# Binding a MaoC-like domain along its exposed strand and neighboring helices

The surface covered on this bacterial MaoC-like domain-containing protein consists of a β-strand with its backbone open for pairing and, beside it, a largely nonpolar patch of helices and loops. A 70-residue minibinder lays its third strand along the target's strand and its helix across the patch. All structures and verdicts here come from computation, and none reflects a measured affinity.

Target sequence: MGDLVKVGERFKDEARFSKEEIAEFARLAGDFNPLHHDEEFAKTTRFQGIIACGPQTASRFLGMTATHFSKRGASLGLEFTLRFLGPVRPGERLEMVWEVVDVTYKPKLNGEIVKLEGRVTNPAGEAVLEGTGTVLVARSL

Starting binder: DKDKTFSWSKEVDLKGGVKIKVKVHNGEVTMTRTDEDPAYIATPESNEMFDKLLFEGMQKVLNFFIEIAQ

Each step makes substitutions in the running best, which at first is the starting binder.

## The paired strand and the helix beside it

Step 1 puts tyrosine in place of Met31 and lysine in place of Arg33, a pair predicted to be very harmful. Beforehand, binder Met31 pairs its backbone with target Phe80. Binder Arg33 does likewise with target Leu78, while resting on Leu76 and hydrogen-bonding to the Gly77 backbone. The variant cannot be placed reliably on the target. Tyrosine may be too bulky, or lysine a poor substitute for arginine, but the effects cannot be separated.

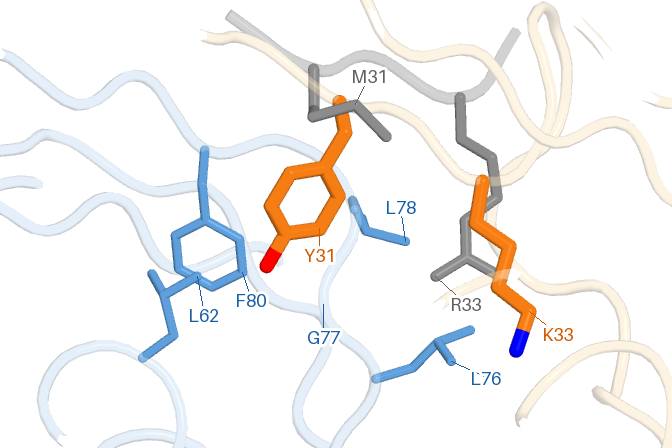
Tyrosine in place of Met31 and lysine in place of Arg33, with old side chains gray, new ones orange, and target residues including Leu76, Gly77, Leu78 and Phe80 blue. The close-ups each come from a single predicted structure, whose polar contacts are dashed; only those that persist from model to model count as bonds in the text.

Step 2 tries glutamate in place of Val29 and tyrosine in place of Leu54. The prediction is strongly harmful. Binder Val29 ordinarily pairs with the backbone of target Leu82, and binder Leu54 touches target Leu62. The variant has no dependable binding geometry, so a partly buried charge or an oversized ring are only possible explanations.

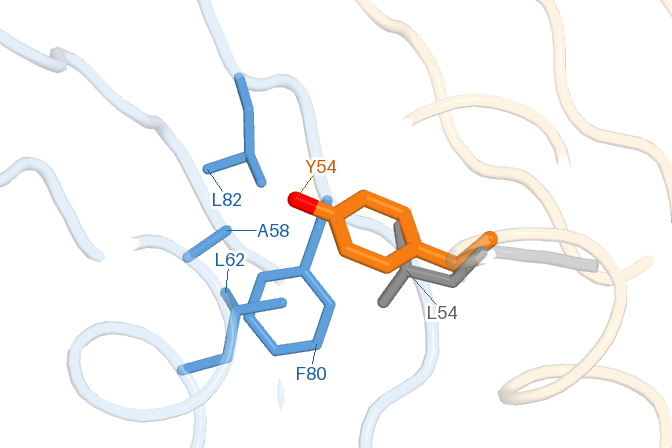
Tyrosine in place of Leu54, overlaid on the earlier design's pose beside target Ala58, Leu62, Phe80 and Leu82.

In step 3, aspartate in place of the binder's Leu62 is predicted to be very helpful, and becomes part of the running best. The leucine touches only target Cys53. Aspartate keeps that contact, fits against target Gly54 and Pro55, and hydrogen-bonds to the Gly54 backbone. Exposed amides at the start of a helix are good partners for a short carboxylate, which probably outweighs repulsion from nearby target Asp31.

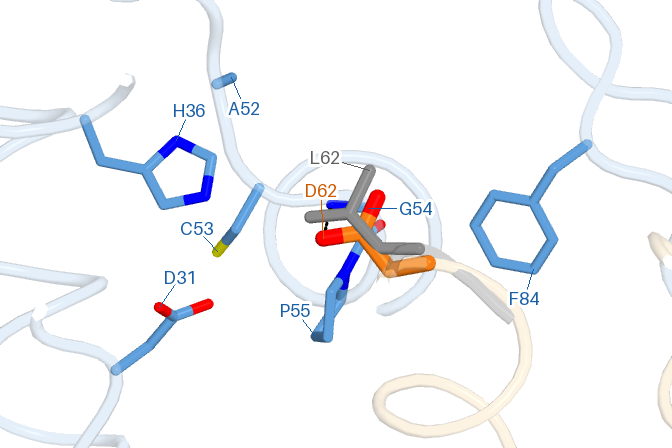
Aspartate in place of binder Leu62, with target Asp31, Cys53, Gly54 and Pro55.

Step 4, leucine in place of Arg33, is predicted to do great harm. Backbone pairing with target Leu78 survives, and the leucine leans on that residue, but the contact with target Leu76 and the hydrogen bond to Gly77 disappear. Nonpolar packing apparently cannot replace arginine's reach and hydrogen-bonding tip.

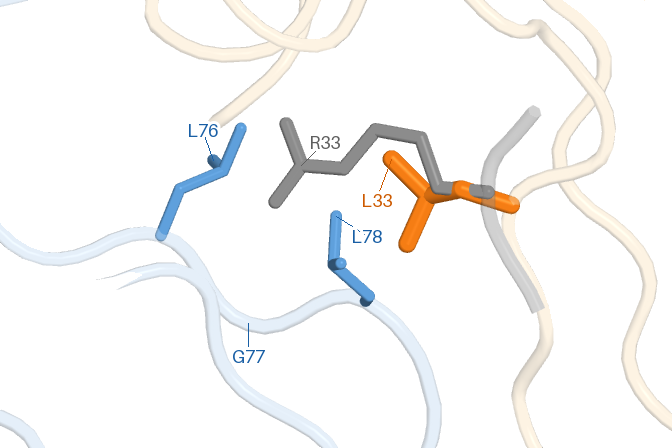
Leucine in place of Arg33, beside target Leu76, Gly77 and Leu78.

## Around target Phe84 and Pro55

Step 5 places leucine in place of Phe65, which is predicted to be helpful and is carried forward. In the running best the ring lies against target Gly86 and Pro87, whereas leucine meets target Phe84. The smaller hydrophobic side chain may let this end of the helix settle more comfortably.

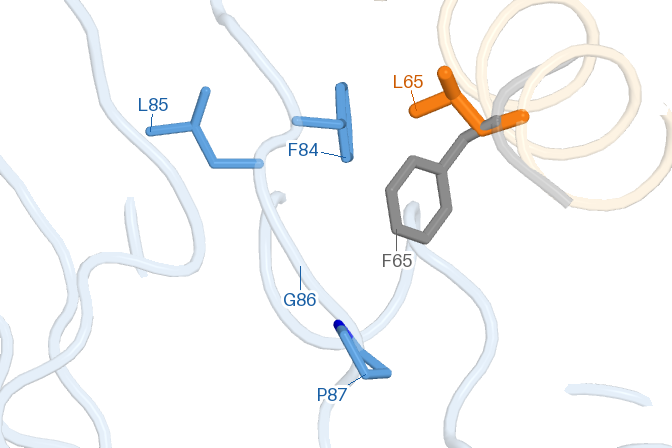
Leucine in place of Phe65, near target Phe84, Gly86 and Pro87.

Step 6 combines arginine in place of Phe55 with serine in place of Leu65, and the computed effect is severely harmful. Binder Phe55 covers target Phe25, Ala29 and Pro55, but neither new residue keeps a lasting hold on the target. Binder Met58 also leaves target Leu82 and Phe84, and binder Gln59 moves its hydrogen bond from the target's Ala29 backbone to Asp31. Making both sites polar seems to disturb the helix's seating, though neither substitution can be blamed alone.

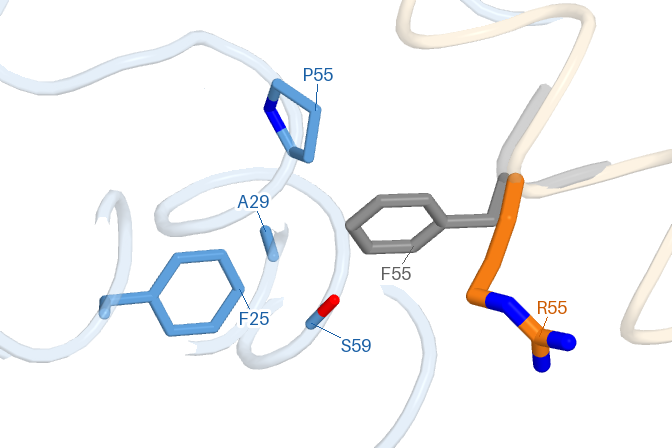
Arginine in place of Phe55, with target Phe25, Ala29, Pro55 and Ser59.

Step 7 brings asparagine in place of Gly27 and valine in place of Met31. Together they are predicted to help, and both join the running best. Asparagine retains glycine's backbone pairing with target Phe84 and adds a side-chain hydrogen bond to that backbone. Valine pairs with target Phe80 as methionine does. Elsewhere, binder Thr30 gains contact with target Glu79, and binder Asp62 stops packing against target Gly54. The benefit could come from the added bond, valine's preference for strands, or both.

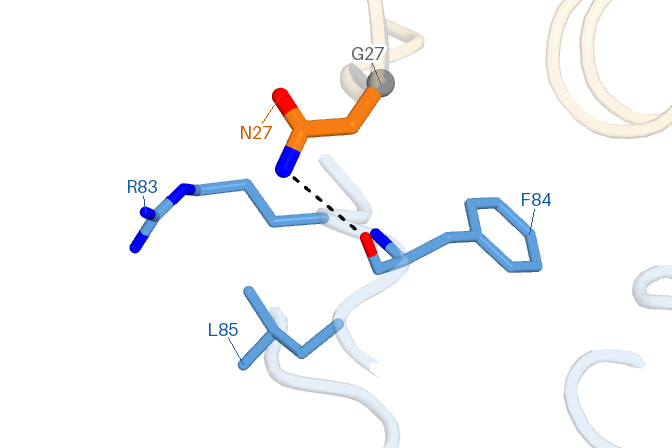
Asparagine in place of Gly27, beside target Arg83, Phe84 and Leu85.

In step 8, glutamate in place of Asn27 and glutamine in place of Phe55 are predicted to be harmless but no improvement, so the running best stands. Glutamate trades the side-chain bond to target Phe84 for a salt bridge with target Arg83. Glutamine merely grazes target Pro55, and binder Gln59 loses its bond to target Ala29. The aromatic ring thus looks less essential than its contacts suggest.

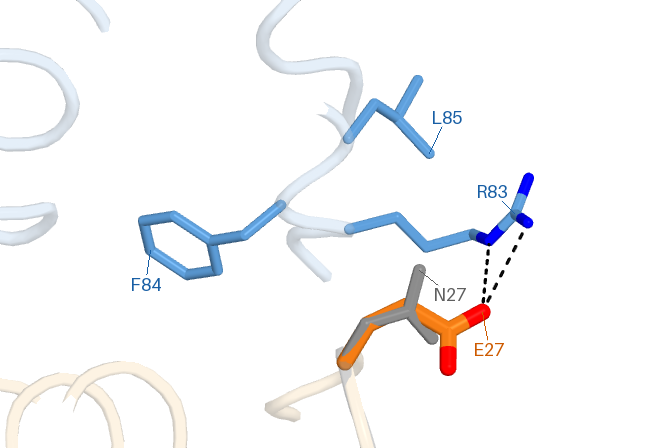
Glutamate in place of Asn27, near target Arg83, Phe84 and Leu85.

## Around target Leu78 and Phe80

Step 9 uses serine in place of Arg33 and histidine in place of Leu65, a combination predicted to be very harmful. Serine preserves only the backbone pairing with target Leu78. Histidine finds no stable partner, although the leucine it replaces by now only brushes target Phe84. A new contact between binder Phe50 and target Glu79 does not compensate. Losing arginine is a plausible cause, given step 4, but histidine may contribute.

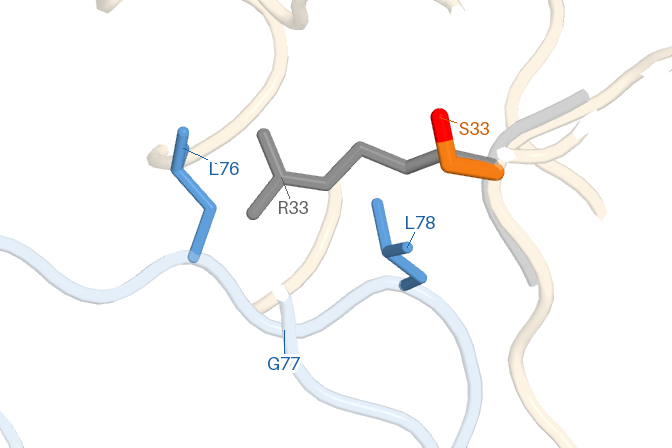
Serine in place of Arg33, with target Leu76, Gly77 and Leu78.

For step 10, glutamate in place of Ser9 and isoleucine in place of Val31, the prediction is neutral, and neither is kept. Binder position 9 does not engage the target in either form. Isoleucine maintains the backbone pairing and adds packing against target Phe80, while binder Thr30 loses target Glu79. Either β-branched residue appears to suit this strand.

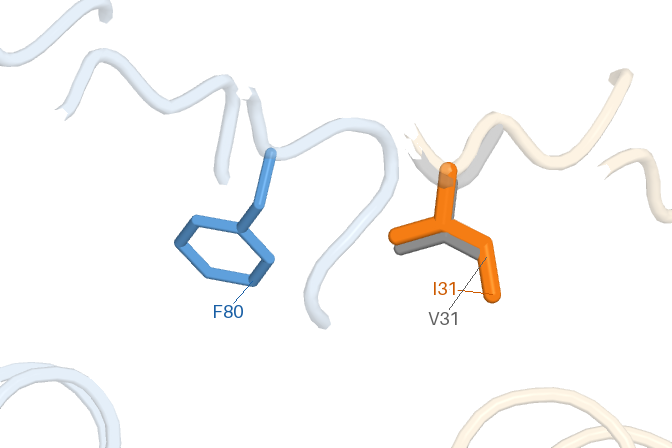
Isoleucine in place of Val31, next to target Phe80.

Methionine in place of Leu54, step 11, is predicted to be harmless and leaves the running best unchanged. Methionine holds on to target Leu62 and also reaches Phe80. Binder Asp62 regains packing with target Gly54, but binder Val29 loses its packing with target Leu82, so the changes may offset each other.

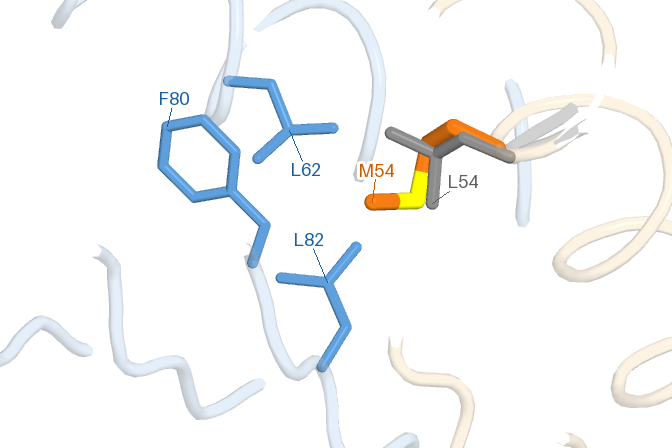
Methionine in place of Leu54, among target Leu62, Phe80 and Leu82.

## The loops and the rim of the interface

Step 12 introduces glycine in place of Asp3 and aspartate in place of Asn63. The pair is predicted to make little difference and is not retained. Neither original residue has a persistent target contact, nor does the glycine. The new aspartate sits near target Asp31, where the like charges may be screened by solvent.

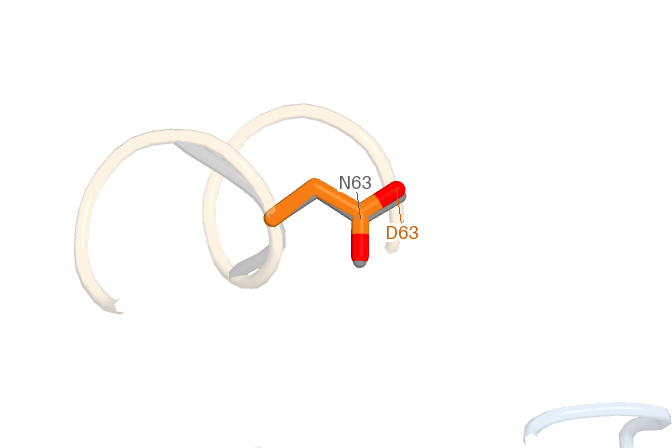
Aspartate in place of Asn63, with no target residue near enough to be drawn.

With tyrosine in place of Lys2 and glutamate in place of Ala42, step 13 is also predicted to be harmless, and the running best stays. Binder position 2 remains uninvolved, while position 42 exchanges target Leu141 for Leu76, apparently an even trade.

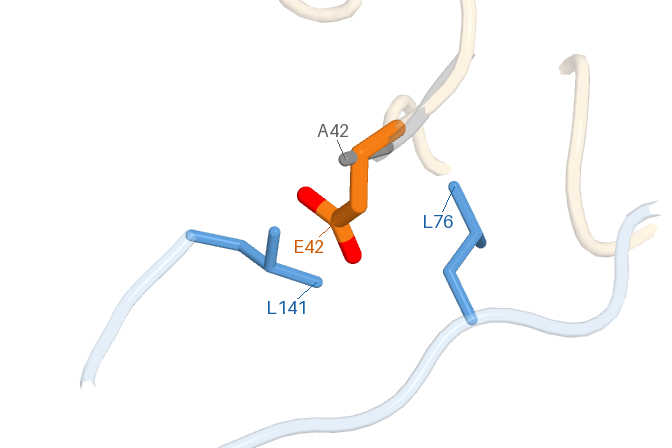
Glutamate in place of Ala42, with target Leu76 and Leu141.

Step 14 sets threonine in place of Ile41 and leucine in place of Phe55, with a neutral predicted effect, so neither carries forward. Threonine still touches target Leu76. Leucine keeps target Pro55 but gives up Phe25 and Ala29. Binder Thr30 gains packing with target Thr81, while binder Leu54 and Asp62 lose theirs with target Leu62 and Pro55, respectively. The contacts do not explain why these losses cost so little.

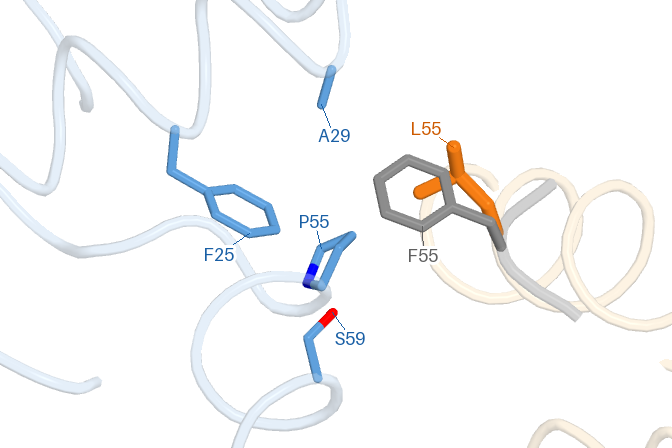
Leucine in place of Phe55, near target Phe25, Ala29 and Pro55.

Step 15 tests glutamate in place of Asn27 alone. It is predicted to be harmless, without earning a place in the running best. Backbone pairing with target Phe84 persists, and the salt bridge to target Arg83 seems worth about as much as asparagine's hydrogen bond. That suggests glutamate is not masking a large penalty from glutamine in step 8.

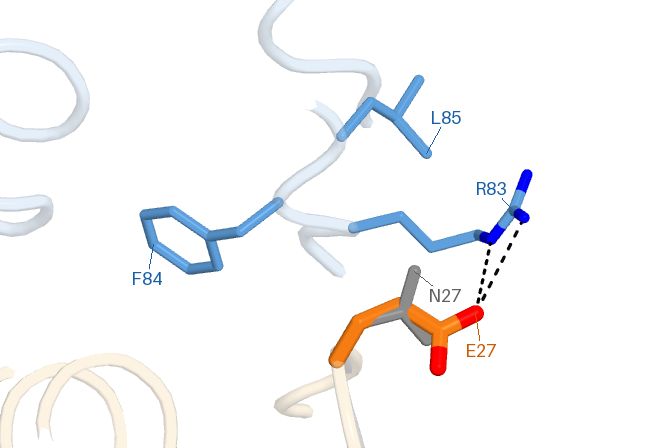
Glutamate in place of Asn27, alongside target Arg83, Phe84 and Leu85.

Step 16 pairs tyrosine in place of Asp35 with leucine in place of Ile41. This is predicted to be helpful, and both are kept. The aspartate has no regular target partner, whereas tyrosine lies against target Leu109, a contact that binder Pro38 gives up. Leucine keeps target Leu76 and extends to Leu78. Fuller coverage of these leucines probably explains the gain, though each substitution's share is unknown.

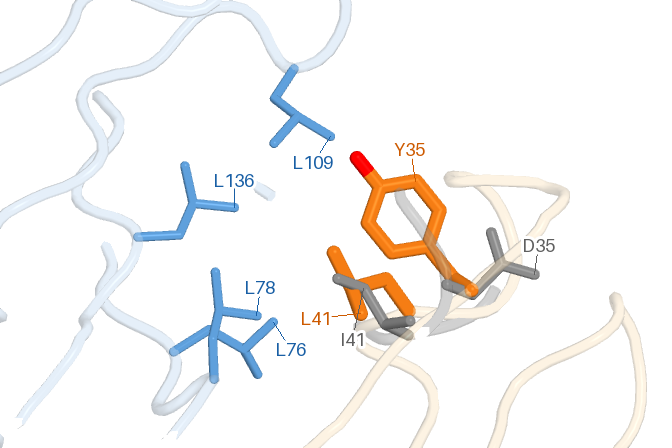
Tyrosine in place of Asp35 and leucine in place of Ile41, with target Leu76, Leu78, Leu109 and Leu136.

## The interface as a whole

The best design of the series comes from step 16. It differs from the start by Asn27, Val31, Tyr35, Leu41, Asp62 and Leu65, and its confidently modelled interface is predicted to be far better.

Final binder: DKDKTFSWSKEVDLKGGVKIKVKVHNNEVTVTRTYEDPAYLATPESNEMFDKLLFEGMQKVDNFLIEIAQ

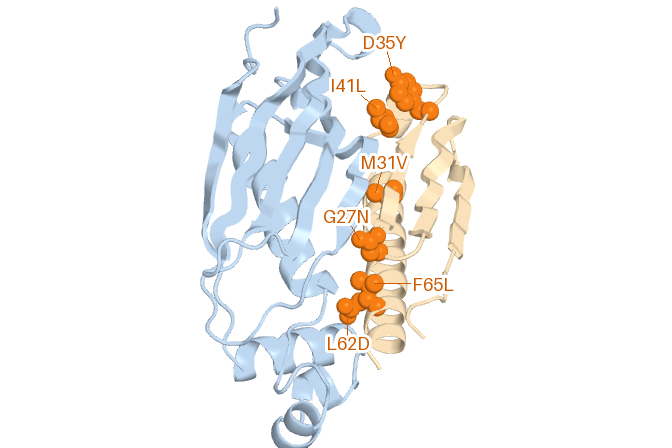
The whole final complex, with the target pale blue, the binder pale orange and side chains that differ from the start as orange spheres.

The predictions favor a binder whose backbone at positions 27, 29, 31 and 33 pairs with target Phe84, Leu82, Phe80 and Leu78. The clearest side-chain preferences both involve bonds to the target's backbone: binder Arg33 to Gly77, and binder Asp62 to Gly54. Binder position 27 accepts asparagine or glutamate, and 31 valine or isoleucine.

Around these, the favored designs offer nonpolar surfaces: Phe50, leucine or methionine at 54, and Met58 on the binder's helix, leucine over phenylalanine at 65, and Tyr35 with Leu41 in its loop. Binder position 55 tolerates leucine or glutamine in the pairs tried.

The predictions argue most directly against replacing binder Arg33. They also counsel caution with tyrosine at binder positions 31 or 54, glutamate at 29, arginine at 55, and serine or histidine at 65, although each of these appears only alongside another substitution.